Side-chain replacements in an antibody Fv directed at a DUF951 domain-containing protein

A proline, flanked by a histidine and a cysteine, marked the site addressed on the DUF951 domain-containing protein from Eubacteriales. Its loop lay beside a second cysteine-bearing loop and the strand that followed it. All structures and outcomes described here were computed, and none was checked by experiment.

Target sequence: MAEIPLLRAGDTLVLRKKHPCGGDRFALLRVGAEVRLRCITCGHDMVMDRLKLEKAIKQHISGGSAGQKGTEKP

Starting Fv: VH: EVQLVESGGGVVQPGGSLRLSCAASGFTLSKYQMSWIRQAPGKGLEWVSGIVANTGNTYYRDSVKGRFTISRDNSRKTLYLQMNSLRAEDTAVYYCARFYFDELTGRYESYWGQGTTVTVSS VL: DIVMTQTPLSLPVTPGEPASISCRSNQDLSYLDGSNYLEWYLQKPGQSPRLLIYKASNRASGVPDRFSGSGAGTDFTLRISRVEAEDVGVYYCMQTAEYPYTFGQGTKVDIK

The two are predicted to dock like this:
């Protein structure tokens, strides 16, 4: 059984349920009892319960290689 | 102030083409989800196509896929709808709309133009 | 596609009295963030549509407080607590939970 990685700011998540904009990739912005995510496709943020998020993850992609975080503004 | 002004409507034969334009002012076009919505004479509203903020991914209702192309030119502040292979059922007033979610305030707004009329008749 | 069904399709009203419009979807309009992606619009005669309510229950900027939205999941209601003559027009619900976005058939509100 593969080890389940910890959720860290800067990670990218693929969720089982597509965002209303049609995208399914999210940047993990903040981790706590609630988590803040940003849809990479449309740029909108959402906040959800951490446990609910953990059940919704289809794929977890670590963001640990280059540059972390930062909110980009247009 | 936010303004959307559609143009490019007209009368065309079935199989013809038109390009609709939506001149946008008062905002940065790429920051907002934009849509084309149409209304056939005496009928309700029908969403046609959309382009999402930032990435610019495009979406279409099934009946127009392959015939219509939504695009935007951020430097000209203009949204486009290229309509090819037009059919009588495409006859409608076409509205340009901006859907806005302000992350700071958590509020949505939507702005609509006055519409441009497309008539497809043989 | 998500099908939106409005009832009634025609709603004659007396000014000063309340009015309600129902909107039902064939699929759950909620997302993981807990929001219901359902909007209400008013199209007054000869005008473009105007947003009234977003995310099922939030009034848009400049919308009078006599308008309210409620509901969750598949069943939603727009309520006008005291109808005014200026409220005449066609009301649409619209889902933005998934593409293609879809509207209800419209409810024509008119003075008796």
């Amino acid at each position: 059984m593969a080890e389940i990685p910890l959720l860290r700011a800067g990670d990218t998540l693929v969720l089982r349920k597509k965002h209303p904009c049609g995208g399914d990739r999210f940047a993990l912005l903040r981790v706590g009892a609630e988590v803040r995510l940003r849809c990479i496709t449309c740029g909108h943020d959402m906040v959800m319960d951490r446990l609910k998020l953990e059940k919704a993850i289809k794929q977890h992609i670590s963001g640990g290689s280059a540059g972390q975080k930062g909110t980009e503004k247009p | 102030e936010v303004q959307l002004v559609e143009s490019g409507g007209g009368v065309v034969q079935p199989g013809g083409s038109l390009r609709l334009s939506c001149a946008a002012s008062g905002f940065t076009l790429s920051k907002y989800q934009m849509s084309w919505i149409r209304q056939a004479p005496g009928k309700g509203l029908e969403w046609v196509s959309g382009i999402v903020a930032n990435t610019g991914n495009t979406y279409y209702r099934d009946s127009v896929k392959g015939r219509f192309t939504i695009s935007r030119d951020n430097s000209r502040k203009t949204l486009y709808l290229q309509m090819n292979s037009l059919r009588a059922e495409d006859t409608a007033v076409y509205y340009c709309a901006r859907f806005y979610f302000d992350e700071l305030t958590g509020r949505y707004e939507s702005y609509w133009g006055q519409g441009t009329t497309v008539t497809v008749s043989s | 596609d998500i099908v939106m069904t409005q009832t009634p399709l025609s709603l004659p009203v007396t000014p000063g009295e309340p009015a309600s419009i129902s909107c039902r979807s064939n699929q759950d309009l909620s997302y993981l963030d807990g929001s219901n992606y359902l909007e209400w619009y008013l199209q007054k005669p000869g005008q473009s549509p105007r947003l009234l309510i977003y995310k099922a229950s939030n009034r848009a900027s400049g919308v009078p407080d006599r308008f309210s939205g409620s509901g969750a999941g598949t069943d939603f209601t727009l309520r006008i607590s005291r109808v005014e003559a200026e409220d005449v027009g066609v009301y649409y619900c619209m889902q933005t939970a998934e593409y293609p976005y879809t509207f209800g058939q419209g409810t024509k509100v008119d003075i008796k």

Residues were numbered sequentially along each chain, not by an antibody scheme. Each mutant was made from and compared with the reference, the best design up to that point, which was initially the starting Fv.

The first mutant combined heavy-chain Y59K with light-chain Y31F+Y37P. Y59 had grazed target C21 and G22, and Y37 had rested on target P20. Y31, in CDR-L1, had lain against target K17 through P20 and M46, hydrogen bonding to the K17 and H19 backbone. The modelled interaction became much weaker, and no reliable pose emerged. Removing the Y31 hydroxyl or placing proline in the loop could have been responsible, but the replacements were not separated.

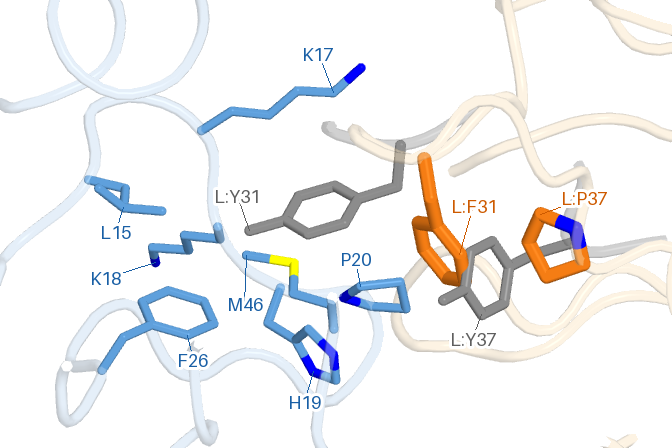
Light-chain Y31F+Y37P, laid onto the earlier pose near target K17 through P20, with old side chains gray, new ones orange and target residues blue. Each close-up shows one of several predicted models, with close polar atoms joined by dashes; a bond that most other predictions lack is treated as absent in the text.

Heavy-chain G106R added a long cationic side chain at a CDR-H3 position with no persistent target contact. The modelled interaction was essentially unchanged. The arginine found no partner either, and heavy-chain E103 moved away from target D45. The reference was retained.

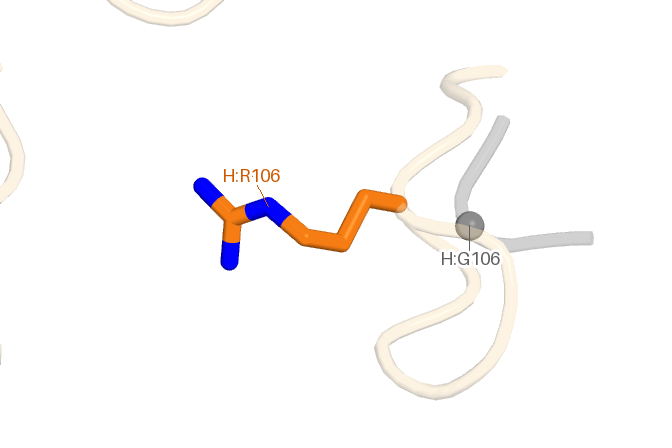
Heavy-chain G106R, with no target residue near enough to be drawn.

In CDR-H3, heavy-chain F101L exchanged the ring lying against target H44 for an aliphatic group. This left the modelled interaction about where it had been. Leucine still packed against H44 and hydrogen bonded to it through the backbone, suggesting that the contact did not require an aromatic ring. The replacement was not kept.

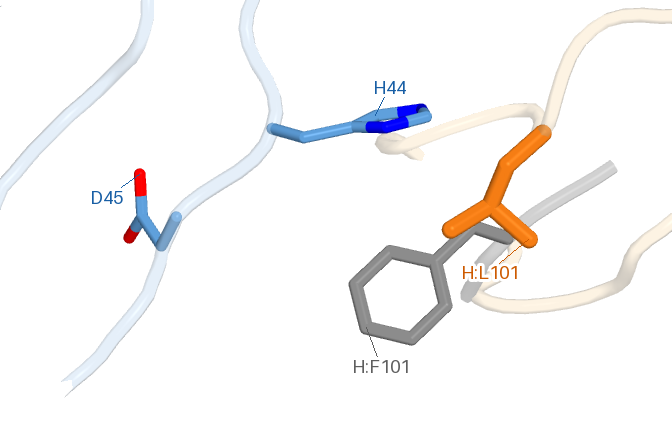
Heavy-chain F101L beside target H44 and D45.

Heavy-chain T55F altered a CDR-H2 threonine that touched target T41 and hydrogen bonded to its backbone. A large weakening of the modelled interaction followed, with no dependable pose. Phenylalanine has no hydroxyl and is much bulkier, so it probably fitted poorly against this turn of the target.

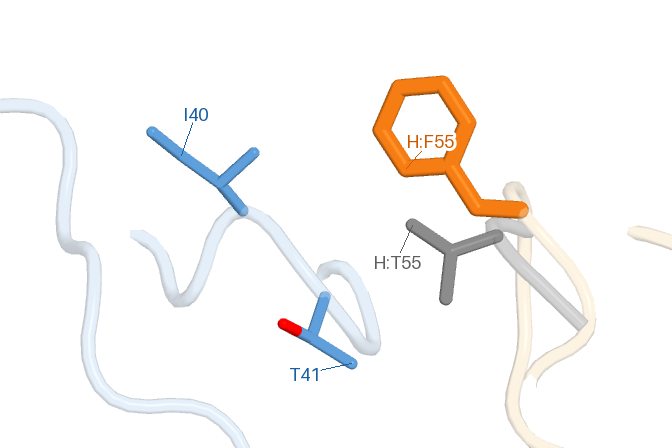
Heavy-chain T55F beside target I40 and T41.

Heavy-chain V52F+A53P+Y59F also lay in CDR-H2. V52 had packed against target T41, while A53 had brushed target T41 and C42, and Y59 target C21 and G22. The modelled interaction was far weaker, and the Fv could not be placed with confidence. Crowding by F52 or a backbone constrained by proline was plausible, though neither was tested alone.

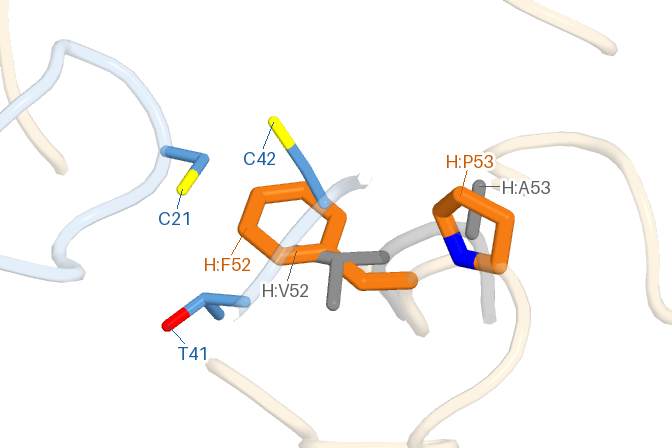
Heavy-chain V52F+A53P, laid onto the earlier pose near target C21, T41 and C42.

Light-chain Y99F removed the hydroxyl from a CDR-L3 ring that sat against target C21. The strength of the modelled interaction hardly moved. Phenylalanine preserved the C21 contact, so the hydroxyl appeared dispensable. The reference stayed as it was.

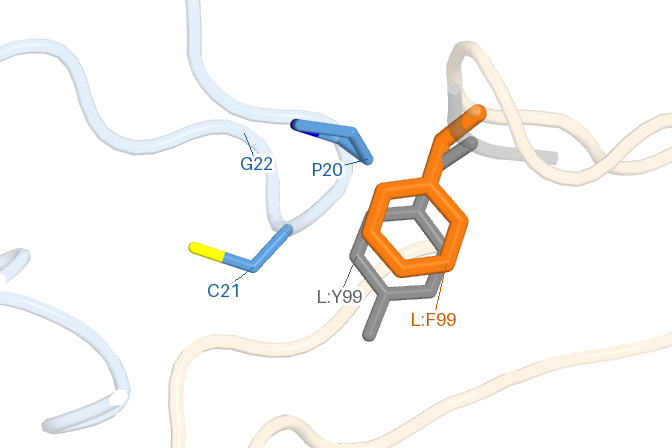
Light-chain Y99F beside target P20, C21 and G22.

Heavy-chain Y59T was paired with light-chain Y31H+L32F. Y59 had lightly touched target C21 and G22, and Y31 had lined the target's proline loop. L32 had met target M48, with a backbone hydrogen bond to target K52. The modelled interaction weakened sharply, leaving no trustworthy pose. Histidine may have been too short to reproduce the tyrosine's bonds, but the other replacements could also have contributed.

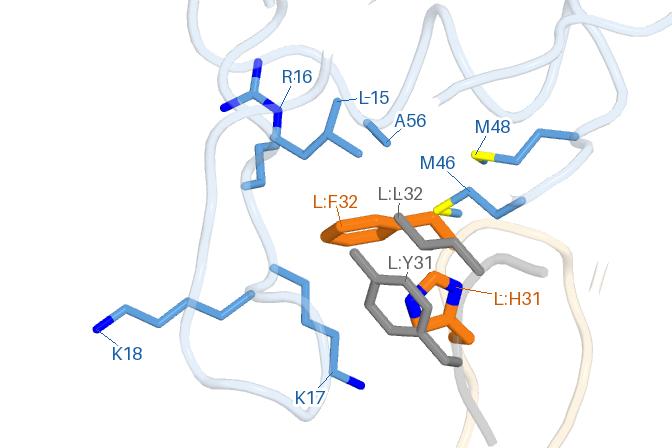
Light-chain Y31H+L32F near target L15, K17, K18, M46 and M48.

Another mutant joined heavy-chain E103F to light-chain Y31M+E98L. E103 had contacted target H44 and D45, bonding to the D45 backbone despite their like charges. Y31 had bonded to the target's proline loop, and E98 had only skimmed target P20. The modelled interaction was weaker, and the pose was uncertain. Any benefit from removing the charge conflict may have been outweighed by loss of the tyrosine's ring and hydroxyl.

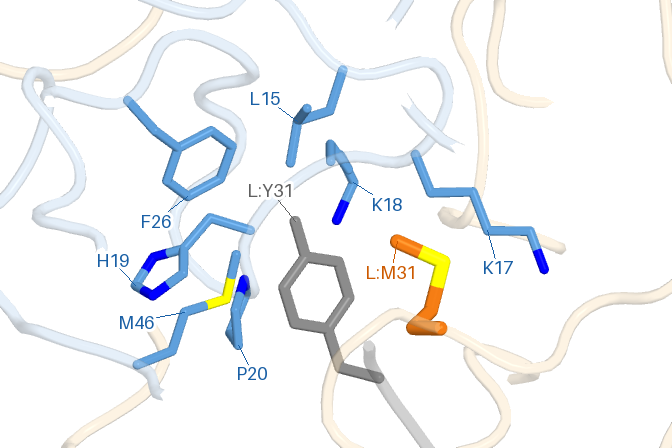
Light-chain Y31M near target K17 through P20, F26 and M46.

Heavy-chain K31R exchanged one base for another at a CDR-H1 position that had no steady hold on the target. No appreciable change appeared in the modelled interaction. Arginine likewise made no lasting contact, as expected for a position outside the interface, and it was not adopted.

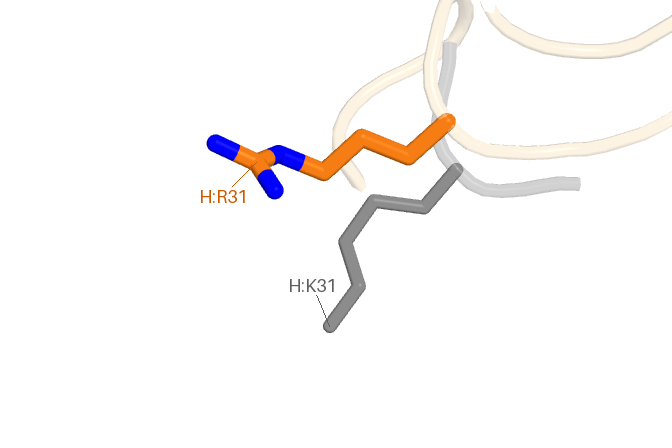
Heavy-chain K31R, with the old binder laid onto the new pose and no target residue near enough to be drawn.

Light-chain A97M lengthened a CDR-L3 residue that had just reached target P20. The modelled interaction remained comparable to that of the reference. Methionine packed against target K17 and P20, but hydrogen bonds from heavy-chain E103 to target D45 and from light-chain L32 to target K52 disappeared. Gains and losses may have cancelled, and the alanine was retained.

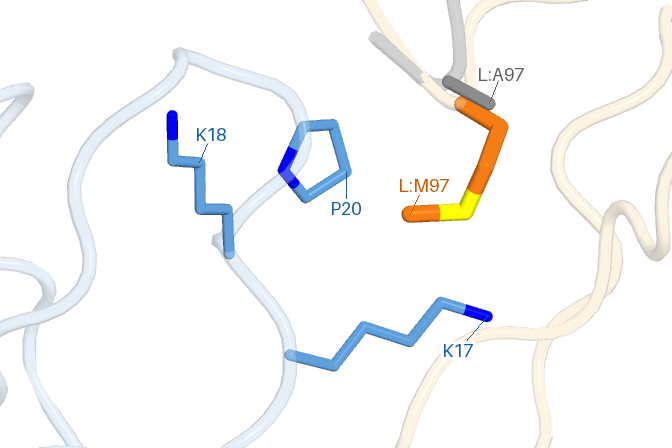
Light-chain A97M beside target K17, K18 and P20.

Heavy-chain N54M was combined with light-chain Y31L+Y99H. N54 had hydrogen bonded to the target C42 backbone, Y31 to the target K17 and H19 backbone, and Y99 had covered target C21. The result was a much weaker modelled interaction without a credible pose. Methionine and leucine side chains cannot supply comparable hydrogen bonds, so attachment to both target loops may have suffered at once.

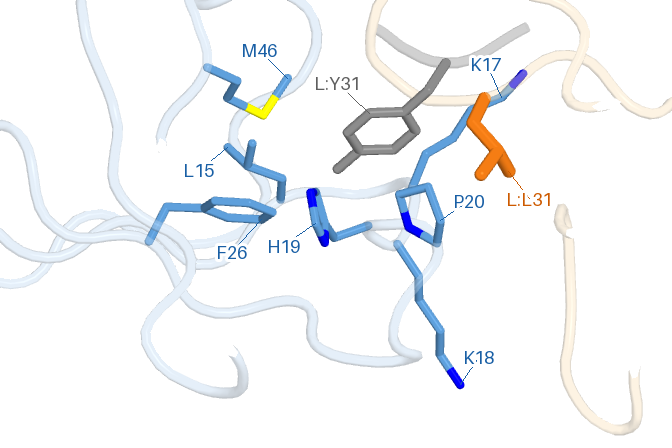
Light-chain Y31L near target K17 through P20, F26 and M46.

Heavy-chain Y100R+G106R was introduced together with light-chain Y99F. Neither CDR-H3 residue had been in regular contact with the target, whereas Y99 had lain against target C21. The modelled interaction grew stronger, and this mutant became the reference. R100 packed against target P20 and C21, and F99 kept the C21 contact. R106 formed a salt bridge with target D45 and bonded to the target G43 backbone, despite lying near target R38. Heavy-chain E103 left D45, while target H44 gained packing from heavy-chain Y108 and a hydrogen bond from light-chain K55.

Since G106R and Y99F had each been neutral alone, the gain presumably required Y100R or the combination. R100 may have shifted CDR-H3 so that R106 could reach the aspartate, but Y100R was never examined by itself.

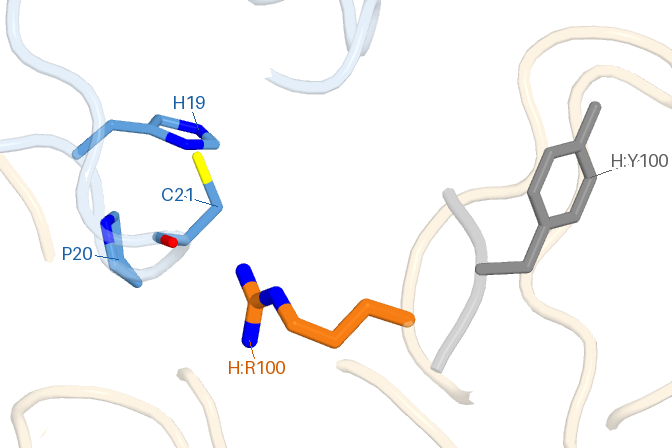
Heavy-chain Y100R near target H19, P20 and C21, with the old binder laid onto the new pose.

Light-chain Y31V+L32M+F99L was built on this new reference. Y31 now touched target F26 as well as its earlier partners, L32 lay against target L15, K17 and M48, and F99 against target C21. The modelled interaction fell off greatly, and no pose was well defined. Valine probably could not fill the tyrosine's place, although here too Y31 was not changed alone.

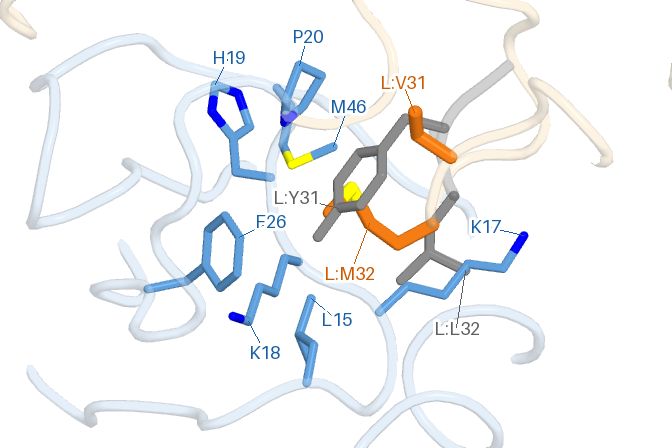
Light-chain Y31V+L32M near target L15, K17 through P20, F26 and M46.

Heavy-chain E103R reversed the charge of a CDR-H3 residue that now rested against target G43. The modelled interaction became much stronger, and the mutant was taken as the reference. R103 hydrogen bonded to the backbone of target T41. Arginine's reach and its ability to donate to a carbonyl, which glutamate lacks, offered a likely explanation. Direct relief of repulsion seemed less likely, because E103 had already left target D45.

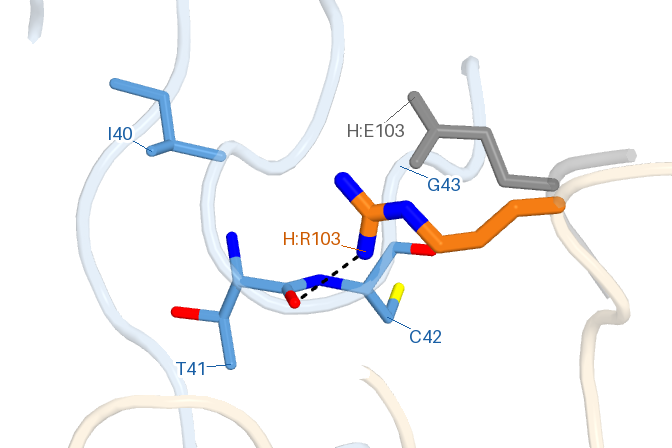
Heavy-chain E103R beside target I40, T41, C42 and G43.

Heavy-chain R106E reversed the charge of the residue that paired with target D45, bonded to the target G43 backbone and lay near target R38. This weakened the modelled interaction. Glutamate made no stable contact, even with R38 available as a partner. The position therefore appeared to serve D45 and the neighbouring backbone, and the arginine was kept.

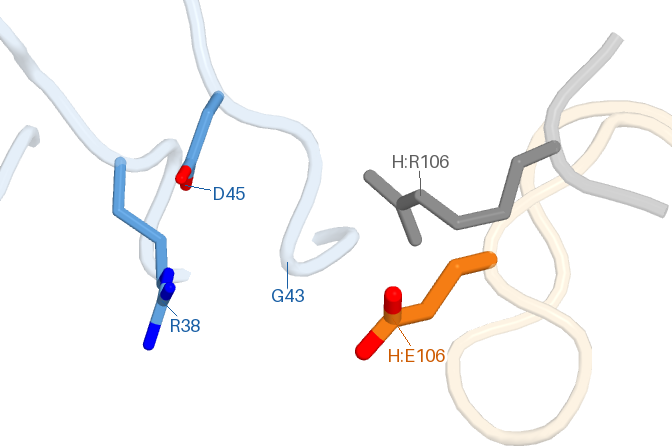
Heavy-chain R106E near target R38, G43 and D45.

Heavy-chain R106Q was tested with light-chain L32T+A97F. R106 had engaged target G43 and D45, L32 had packed against target L15, K17 and M48, and A97 had grazed target P20. The modelled interaction came out far weaker. Q106 bonded to the G43 and D45 backbone but could form no salt bridge. T32 kept M48 and made a backbone bond to target K52 but lost L15 and K17, and F97 met K17. Heavy-chain R100 also lost target C21, and heavy-chain R103 its bond to target T41. Lost charge pairing, reduced hydrophobic cover and crowding by F97 could each have contributed.

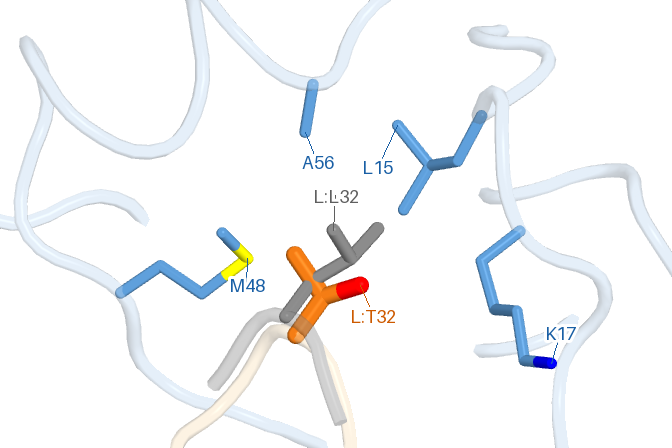
Light-chain L32T near target L15, K17, M48 and A56.

The best design overall carried heavy-chain Y100R+E103R+G106R and light-chain Y99F. Its modelled interaction was much stronger than that of the starting Fv, and its interface was predicted with confidence.

Final Fv: VH: EVQLVESGGGVVQPGGSLRLSCAASGFTLSKYQMSWIRQAPGKGLEWVSGIVANTGNTYYRDSVKGRFTISRDNSRKTLYLQMNSLRAEDTAVYYCARFRFDRLTRRYESYWGQGTTVTVSS VL: DIVMTQTPLSLPVTPGEPASISCRSNQDLSYLDGSNYLEWYLQKPGQSPRLLIYKASNRASGVPDRFSGSGAGTDFTLRISRVEAEDVGVYYCMQTAEFPYTFGQGTKVDIK

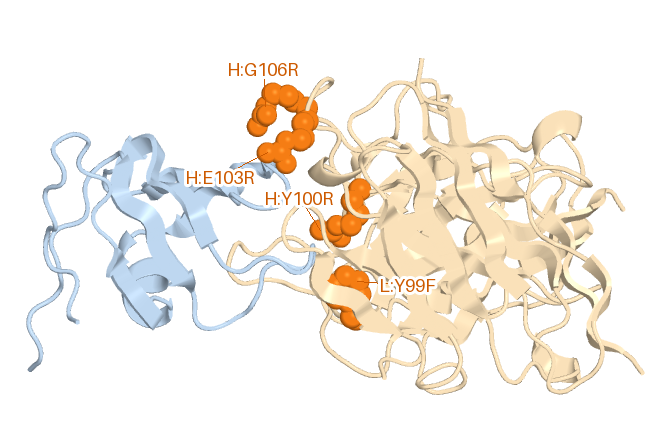
The final complex, with the target pale blue, the binder pale orange and side chains that differ from the start shown as orange spheres.

Taken together, the predictions favored long, cationic hydrogen-bond donors in CDR-H3, facing the target's T41 to D45 segment. Heavy-chain R103 reached the T41 backbone and gave the clearest single gain. Heavy-chain R106 paired with D45, though only in designs that also had heavy-chain R100 against target P20 and C21. On the light chain, the predictions favored keeping Y31, with its ring and hydroxyl, along target K17 through P20, and hydrophobic L32 against target L15 and M48. Every mutant lacking either had a weaker modelled interaction, but all carried other replacements. Tyrosine or phenylalanine served at light-chain position 99 against target C21, as did phenylalanine or leucine at heavy-chain position 101 against target H44 in the starting Fv. The predictions argued against acids at heavy-chain positions 103 and 106, against a bulky ring in place of heavy-chain T55 and, less directly, against disturbing the compact CDR-H2 residues beside target T41 and C42.